The target is the serine/threonine-protein kinase AfsK from Piscirickettsia salmonis.

Target sequence: MPFFPGDSFNAALTKDPDSVDEIILAVALELQRIHQSGVIHGDIRSDNIIIEEKNGIFNAKFIDFGWAYEYPSDDNVIVTKCSYFAPERAKIDLKAHPSQDIYSFGWMLGIAHDLVKEIPEKFYGFLIGANEEDPVLRPELRLLIKANLCPTLGEYYTQLVK

Starting minibinder sequence: MEEKYIKMAEGFNEELKKRFSPSDPEYKKALLEAFYIVDDGMDEFLIEAVRKKMEKAEKEGKLTEELKSQYEKILEALEA

In silico complex, binder last:
């Protein structure tokens, strides 16, 4: 993070746990934008996310695109075993897909859950669903954005996946 | 409005519990399908709610450049 002033995702949450809603929203919005531009980040984790606050609004920036892939693409994803990577990345002939970043985001939220005592119920289902072994069962980022706008929707999802 | 859709899906989910064992992979898929119907049905409501919040903030002189940008990102995500 040598060139972007701000806190990592974990540091921001630790520093301001009362802003968990706003910080999660900022990350979800920026990752959604990245996916819509045709890029899978490939290495979602706290140290690769910079959180900045200005006038009460949080923003996120992703760094270190060294694992990134175009999407859609016919190129194979490099076979890698890593605990926070989607488990299908350990298989041959995988194509990049947003669900792979969703898995890593869920893993990162699992760590954040421990850091901030407990993430809100409206987001907890996303953590569970994002770490589903079957990528078809993983939620989309729009769920986090909508859960911020309508907590009841997020809580409903949480009850389904618990 | 969103409560109506959620209550309808909850009723559907209770019927699914009668037909599936909880460990059946088809059960979870059916529950998620019902959820996505509710989720999809709420998009227009949420988009309009965000637009009304933007209008209110603008009227009250509280729509900073940062807040406006955030609302626009939210709308872009919902409208895509």
């Amino acid at each position: 993070m040598p060139f972007f002033p701000g806190d990592s995702f974990n540091a921001a949450l630790t520093k301001d746990p009362d802003s968990v809603d706003e910080i999660i929203l900022a990350v979800a919005l920026e990752l959604q934008r990245i996916h819509q531009s045709g890029v899978i980040h490939g290495d979602i984790r706290s140290d690769n996310i910079i959180i900045e606050e200005k006038n009460g609004i949080f923003n996120a920036k992703f760094i270190d695109f060294g694992w990134a892939y175009e999407y859609p693409s016919d190129d194979n994803v490099i076979v890698t075993k890593c605990s926070y990577f989607a488990p299908e990345r350990a298989k041959i002939d995988l194509k990049a897909h947003p669900s792979q970043d969703i898995y890593s985001f869920g893993w990162m939220l699992g760590i954040a859950h421990d850091l901030v005592k407990e993430i809100p119920e409206k987001f907890y289902g996303f953590l569970i669903g994002a770490n589903e072994e079957d990528p078809v069962l993983r939620p989309e980022l729009r769920l986090l954005i909508k859960a911020n706008l309508c907590p009841t929707l997020g809580e409903y999802y949480t009850q389904l996946v618990k | 409005m969103e409560e109506k859709y959620i209550k309808m899906a909850e009723g559907f989910n209770e019927e699914l519990k009668k037909r599936f064992s909880p460990s059946d992979p088809e059960y979870k898929k059916a529950l998620l399908e019902a959820f996505y119907i509710v989720d999809d049905g709420m998009d227009e409501f949420l988009i309009e709610a965000v637009r009304k919040k933007m209008e209110k903030a603008e009227k009250e002189g509280k729509l900073t450049e940062e807040l406006k940008s955030q609302y626009e990102k939210i709308l872009e995500a919902l409208e895509a």

All structures and binding effects described here come from computation, and none was measured.

## Mutant 1: four changes in helices 1 and 2

The binder substitutions p.Glu2Lys + p.Phe35Asp + p.Asp39Tyr + p.Leu46Tyr sharply decrease predicted affinity relative to the template, the best design so far and at this point the starting sequence. In the template, Phe35 of helix 2 lies against a hydrophobic patch formed by the target's Leu143, Leu153, Tyr156, Tyr157 and Leu160. Asp35 keeps only Leu143, Lys2 loses the contact with target Cys150, and the binder shifts. Both new tyrosines touch the target, though Tyr39 gives up a salt bridge to its Lys146. Putting a charge on the hydrophobic patch is a likely culprit, but this mutant cannot separate the four effects.

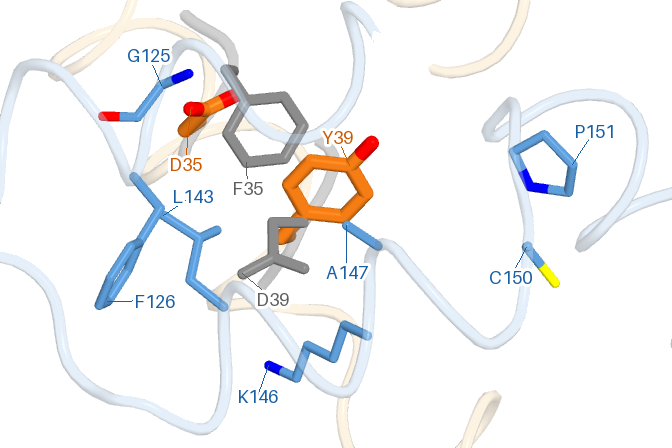
Substitutions p.Phe35Asp + p.Asp39Tyr, with the old binder laid onto the new pose, old side chains gray, new ones orange, and target residues including Leu143, Lys146 and Cys150 blue. In every panel, a dashed line is a polar contact in that particular model; the text counts only contacts that most of the models share.

## Mutant 2: aspartate at 35

On its own, p.Phe35Asp makes a far poorer predicted binder. Asp35 holds no steady contact with the patch, the pose moves, and the binder's Ile6, Met42 and Val50 lose contacts too. A short carboxylate cannot cover the surface that a phenyl ring does, and it is costly to remove from water. This substitution alone could account for a loss like that of mutant 1.

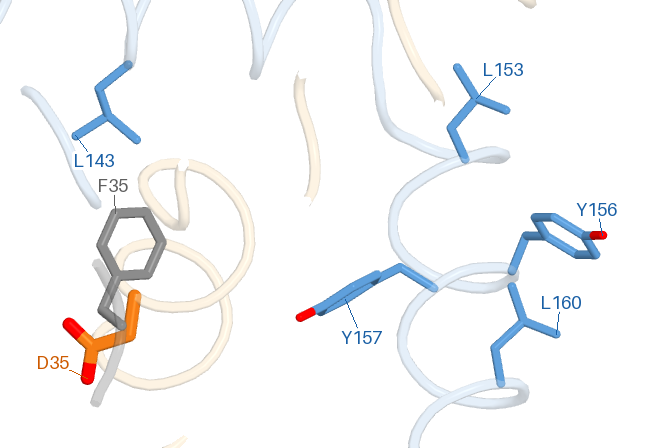
The p.Phe35Asp site with target Leu143, Leu153, Tyr156, Tyr157 and Leu160.

## Mutant 3: valine at 31

With p.Leu31Val, predicted affinity is essentially unchanged. This helix 2 residue rests on target Leu160, and the shorter valine still reaches it, which suggests some latitude in hydrophobic size here. The template stays as it is.

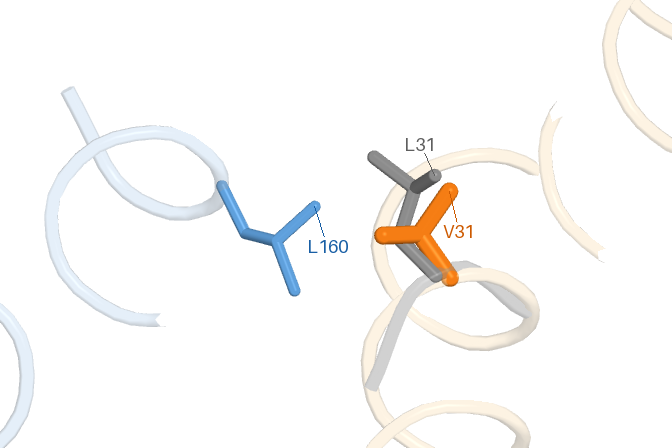
The p.Leu31Val site with target Leu160.

## Mutant 4: methionine at 35

The substitution p.Phe35Met is predicted to weaken binding. Of the target patch that phenylalanine covers, methionine retains only Tyr157, and new contacts from the binder's Glu2, Leu32 and Tyr36 do not make up the difference. The penalty is smaller than with aspartate, so hydrophobic character seems to help, but a flexible chain apparently cannot replace a broad, flat ring.

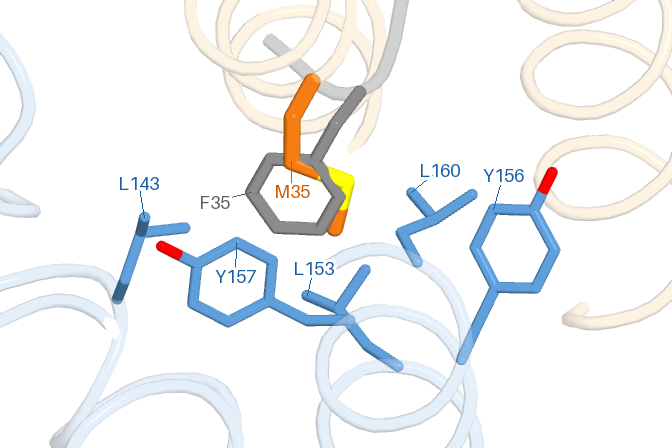
The p.Phe35Met site with target Leu143, Leu153, Tyr156, Tyr157 and Leu160.

## Mutant 5: serine at 10

In helix 1, p.Glu10Ser is computed to be neutral and is not kept. Glutamate and serine both merely graze target Tyr156, so there is little interaction to lose or gain.

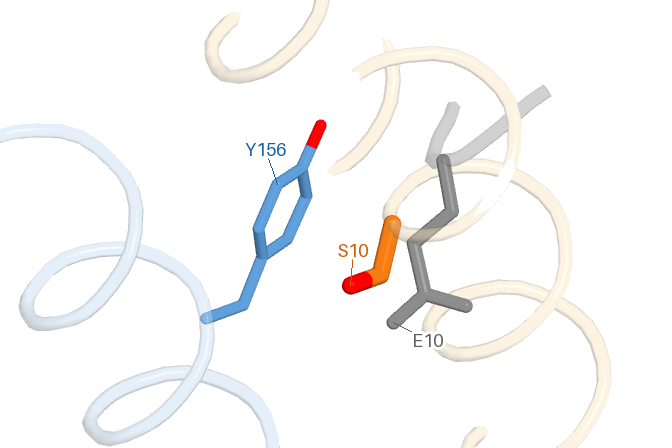
The p.Glu10Ser site with target Tyr156.

## Mutant 6: three aromatics and a serine

The combination p.Phe12Tyr + p.Leu46Phe + p.Lys52Ser + p.Gln70Phe leaves predicted affinity about where it was. Binder positions 12 and 52 have no steady target contact before or after. Phe46 adds the target's Cys150 and Leu153 to the Lys146 and Leu149 that leucine touches, while Phe70, in helix 3, extends from target Ile57 to Leu25 and Leu29. However, the binder's Asp39, Met42 and Val50 lose some packing. The larger rings may simply trade one contact for another, and the template is retained.

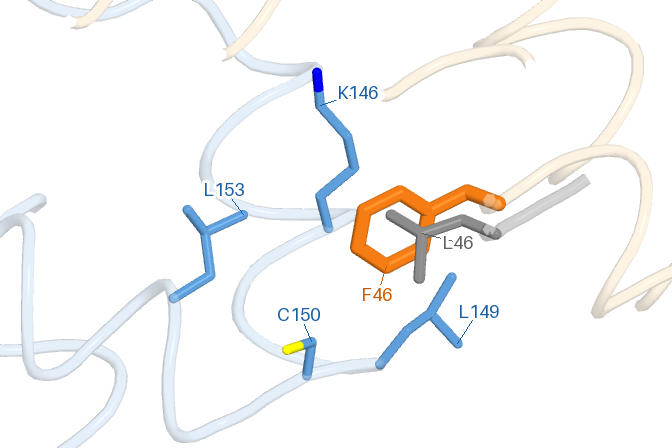
The p.Leu46Phe site with target Lys146, Leu149, Cys150 and Leu153.

## Mutant 7: lysine at 78

Predicted affinity decreases with p.Leu78Lys. Near the end of helix 3, Leu78 packs against the target's Lys146 and Leu149, whereas lysine leaves both and only brushes target Arg142. The binder's Asp39 also loses its backbone hydrogen bond to Lys146. The likely cost is lost hydrophobic packing, together with a positive charge placed beside two basic target residues.

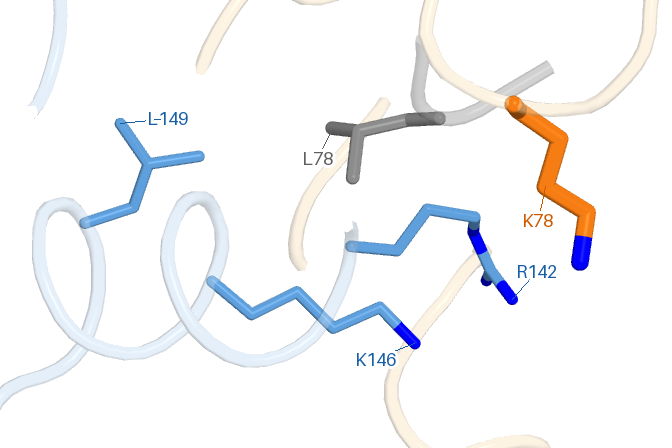
The p.Leu78Lys site with target Arg142, Lys146 and Leu149.

## Mutant 8: glutamate at 70

The substitution p.Gln70Glu has no appreciable effect on predicted binding and is set aside. Glutamate is nearly the same shape as glutamine and lies against target Ile57 just as it does, suggesting that this contact does not depend on the amide.

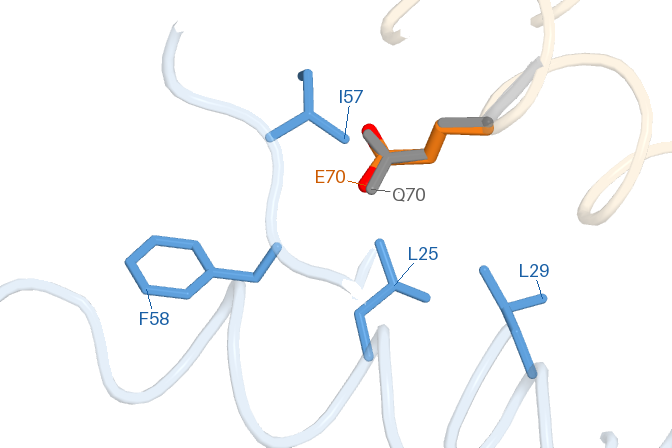
The p.Gln70Glu site with target Leu25, Leu29, Ile57 and Phe58.

## Mutant 9: changes in all three helices

Together, p.Asn13Phe + p.Asp43Phe + p.Glu66Lys + p.Leu78Glu are computed to be highly unfavorable. The mutant cannot be placed on the target with any confidence, so only the old contacts can be read. In the template, Asn13 hydrogen-bonds to target Tyr156, Asp43 forms salt bridges with target Arg142 and Lys146, and Leu78 supplies hydrophobic packing. Glu66 pairs with target Lys54, which a lysine would be expected to repel. Several interactions are disturbed at once, and no single substitution can be blamed.

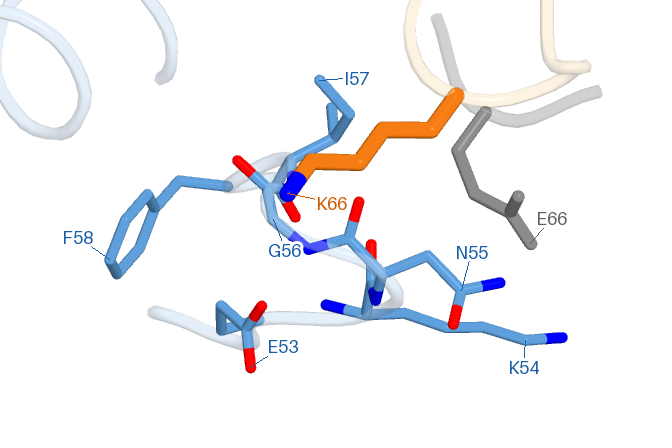
Substitution p.Glu66Lys, with the mutant laid onto the earlier design's pose, near target Lys54, Asn55 and Ile57.

## Mutant 10: tyrosine at 39

Taken alone, p.Asp39Tyr increases predicted affinity, and this mutant becomes the template. Asp39, one helical turn from Phe35, engages only target Lys146. Tyrosine gives up the salt bridge and backbone hydrogen bond but still packs against that lysine, and it also reaches the target's Leu143 and Leu153. Nearby contacts rearrange: the binder's Leu31 gains target Tyr157 and Leu32 gains Pro139, while Asn13 trades its hydrogen bond to Tyr156 for packing on Leu160.

Covering more hydrophobic surface appears to be worth more here than the ion pair. The same tyrosine is present in mutant 1, which shows how a useful substitution can be hidden by its companions.

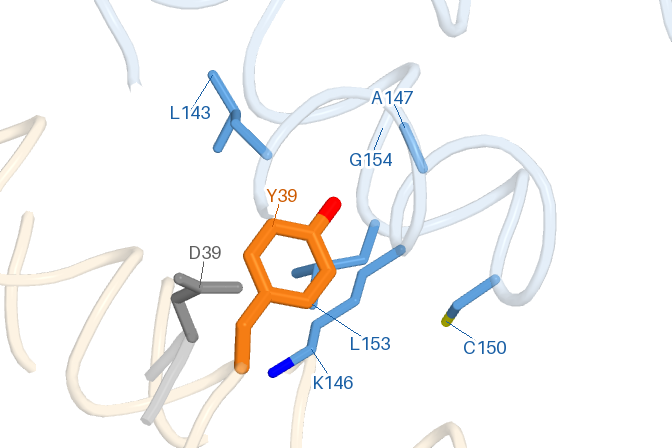
The p.Asp39Tyr site with target Leu143, Lys146, Cys150 and Leu153.

## Mutant 11: positions 9, 36, 70 and 73

Built on the Tyr39 template, p.Ala9Met + p.Tyr36Val + p.Gln70Trp + p.Lys73Asn is a poorer predicted binder. Met9 keeps alanine's contact with target Tyr156, and Trp70 spreads from target Ile57 onto Leu25, Ala26 and Leu29. Against this, Val36 loses the tyrosine's hydrogen bond to the backbone of target Glu140 and its packing on Glu140 and Arg142. Asn73 is left without the lysine's hydrogen bond to target Asn59. These losses plausibly outweigh the extra surface covered by tryptophan.

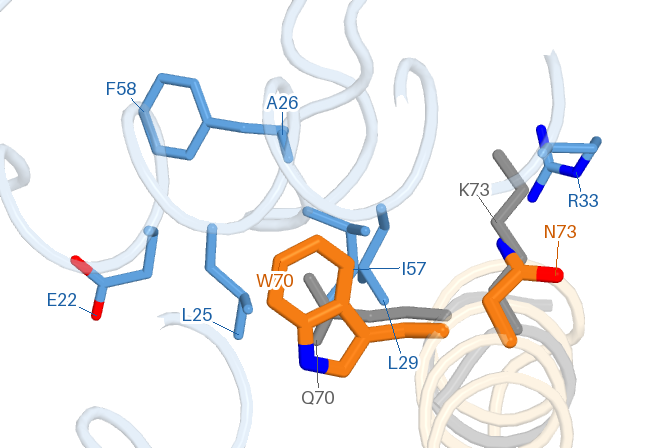
Substitutions p.Gln70Trp + p.Lys73Asn with target residues including Leu25, Ala26, Leu29, Arg33 and Ile57.

## Mutant 12: glycine at 35

A large drop in predicted affinity follows p.Phe35Gly. The ring's contacts with target Leu153, Tyr156, Tyr157 and Leu160 disappear, the glycine scarcely reaches Leu143, and the binder settles into a different pose. No charge is introduced this time, which supports the idea that the ring's packing itself matters, although glycine may also loosen the helix.

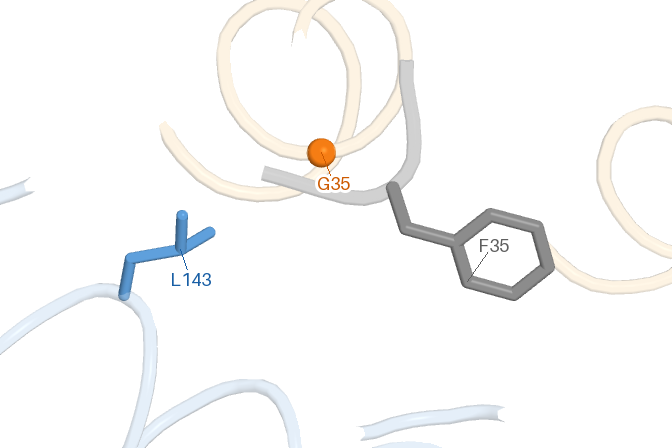
Substitution p.Phe35Gly, with the old binder laid onto the new pose, near target Leu143.

## Mutant 13: positions 36, 40, 46 and 66

The set p.Tyr36Asn + p.Asp40Gln + p.Leu46Tyr + p.Glu66Val is predicted to weaken binding greatly. Asn36 loses the tyrosine's hold on target Glu140 and Arg142, and neutral Gln40 loses the aspartate's salt bridges to target Arg142 and Lys146. Val66 keeps target Ile57 but leaves Lys54 and Asn55. Tyr46 touches more of the target than leucine does, evidently without compensating. Both mutants lacking Tyr36 fare poorly, which hints at its value, though neither isolates it.

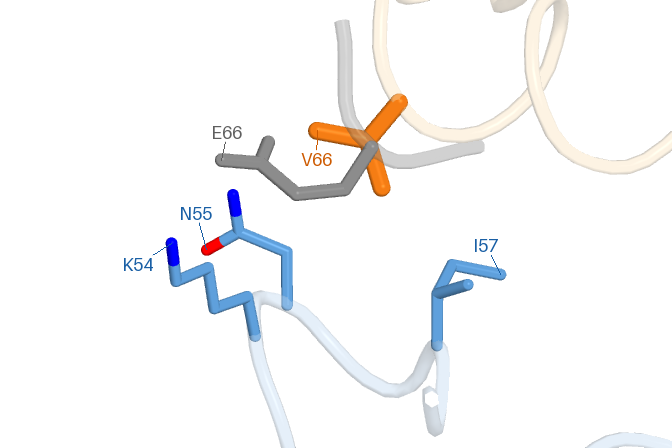
The p.Glu66Val site with target Lys54, Asn55 and Ile57.

## Mutant 14: positions 9, 14, 24 and 43

The combination p.Ala9Leu + p.Glu14Lys + p.Asp24Ser + p.Asp43Thr is a better predicted binder, and all four substitutions pass into the template. Leu9 offers target Tyr156 a larger hydrophobic side chain than alanine does, and Thr43 replaces a salt bridge to target Lys146 with a hydrogen bond. Binder positions 14 and 24 make no steady target contact in either form. At the start of helix 1, the binder's Glu2 gains hydrogen bonds to the backbone of target Thr152 and Leu153. Better seating of that helix is a reasonable explanation, but the credit belongs to the group.

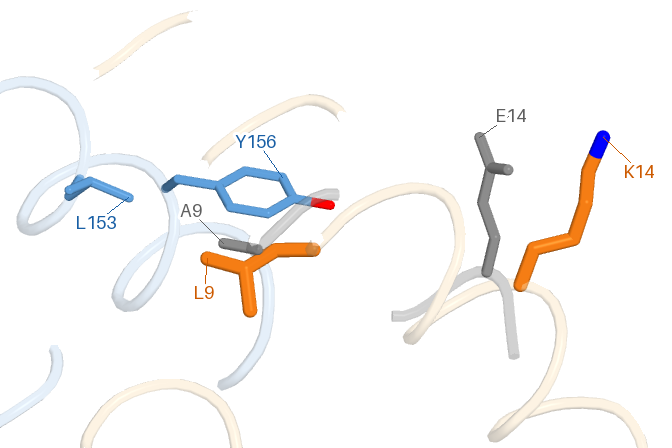
Substitutions p.Ala9Leu + p.Glu14Lys with target Leu153 and Tyr156.

## Mutant 15: methionine at 80

At the binder's C terminus, p.Ala80Met makes no real difference to predicted affinity and is not adopted. Methionine touches target Gln32 as well as Gln36, but a flexible end lying on polar residues probably contributes little.

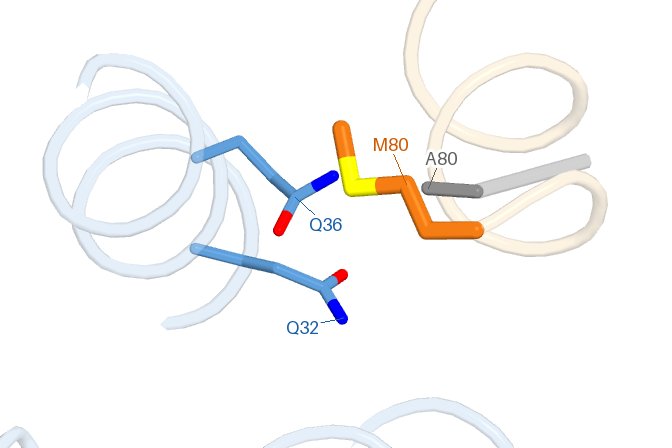
The p.Ala80Met site with target Gln32 and Gln36.

## Mutant 16: positions 34, 39, 46 and 70

The substitutions p.Ala34Gly + p.Tyr39Glu + p.Leu46Phe + p.Gln70Phe are computed to be unfavorable. Glu39 restores a salt bridge to target Lys146 but loses the tyrosine's packing on Cys150 and Leu153, and the binder's Glu2 loses its backbone hydrogen bonds to the target. Gly34 has no steady target contact but may destabilize helix 2. The two phenylalanines broaden their contacts as in the neutral mutant 6, so suspicion falls mainly on positions 34 and 39. The result fits the preference for a ring over an acid seen in mutant 10.

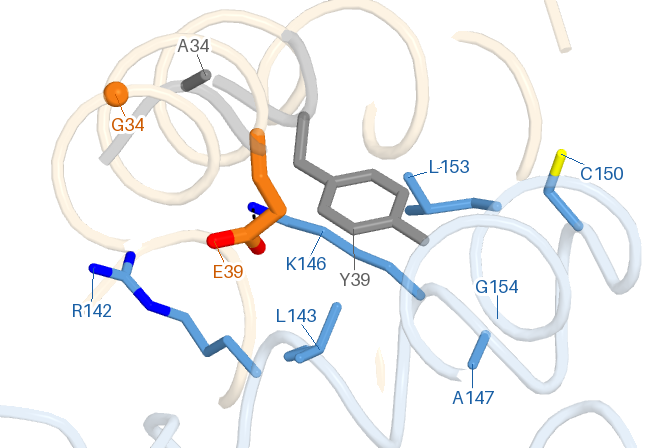
Substitutions p.Tyr39Glu + p.Ala34Gly with target residues including Leu143, Lys146, Cys150 and Leu153.

## Mutant 17: proline at 80

Predicted binding holds steady with p.Ala80Pro, and the template is unchanged. Proline drops alanine's contact with target Gln36. Since neither adding nor removing contact here matters much, this terminal position appears peripheral.

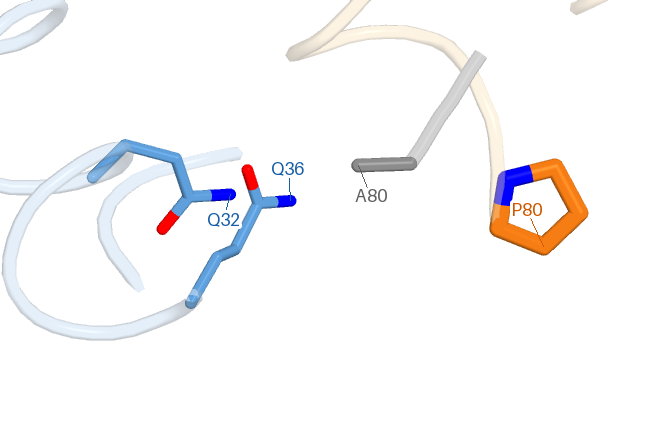
The p.Ala80Pro site with target Gln32 and Gln36.

## Mutant 18: glycine at 9

With p.Leu9Gly, predicted affinity decreases steeply. Leucine's packing on target Tyr156 gives way to a backbone hydrogen bond, and the binder's Glu2 loses its hydrogen bonds to the backbone of target Thr152 and Leu153. New contacts from binder Asn13, Phe35 and Val38 do not compensate. Alanine serves in earlier templates, so the damage may reflect glycine's poor helix propensity as well as the missing side chain.

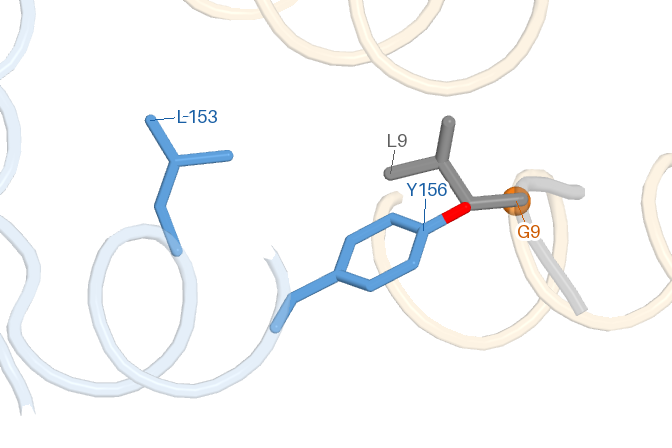
The p.Leu9Gly site with target Leu153 and Tyr156.

## What the predictions favor

The best design overall is mutant 14, which carries p.Ala9Leu + p.Glu14Lys + p.Asp24Ser + p.Asp39Tyr + p.Asp43Thr. It is a far better predicted binder than the starting design, and its interface is modelled with confidence.

Final sequence: MEEKYIKMLEGFNKELKKRFSPSSPEYKKALLEAFYIVYDGMTEFLIEAVRKKMEKAEKEGKLTEELKSQYEKILEALEA

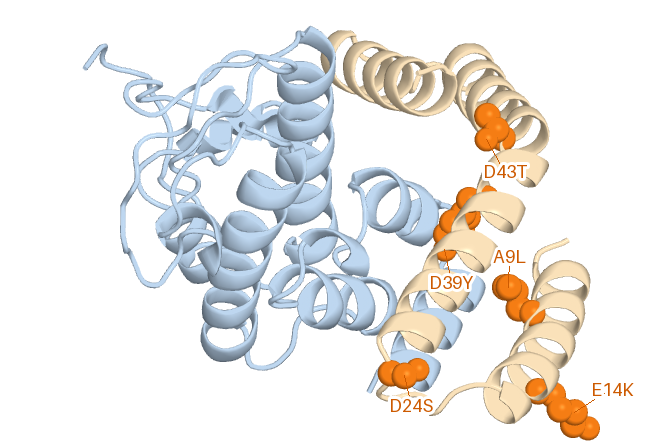
The whole final complex, with the target pale blue, the binder pale orange and the side chains that differ from the start shown as orange spheres.

Above all, the predictions favor aromatic coverage of the target's hydrophobic surface around Leu143, Leu153, Tyr156, Tyr157 and Leu160. Binder Phe35 outperforms every replacement tried, and Tyr39 beside it is the one improvement traced to a single substitution. Hydrophobic side chains also suit binder position 9, against target Tyr156, and position 78, against target Lys146 and Leu149.

Around this core, the favored designs keep polar partners for the target: Glu2 for the backbone of Thr152 and Leu153, Tyr36 for the Glu140 backbone, Asp40 for Arg142 and Lys146, Thr43 for Lys146, Glu66 for Lys54 and Asn55, and Lys73 for Asn59. The evidence for these is weaker because they were changed only in groups.

Binder positions 10, 31, 70 and 80 tolerate the single substitutions tried, and larger rings at 46 and 70 add contacts without a demonstrated gain. The predictions argue against losing the ring at 35, an acid in place of Tyr39, glycine at 9 or 35, and lysine at 78 beside the target's basic residues.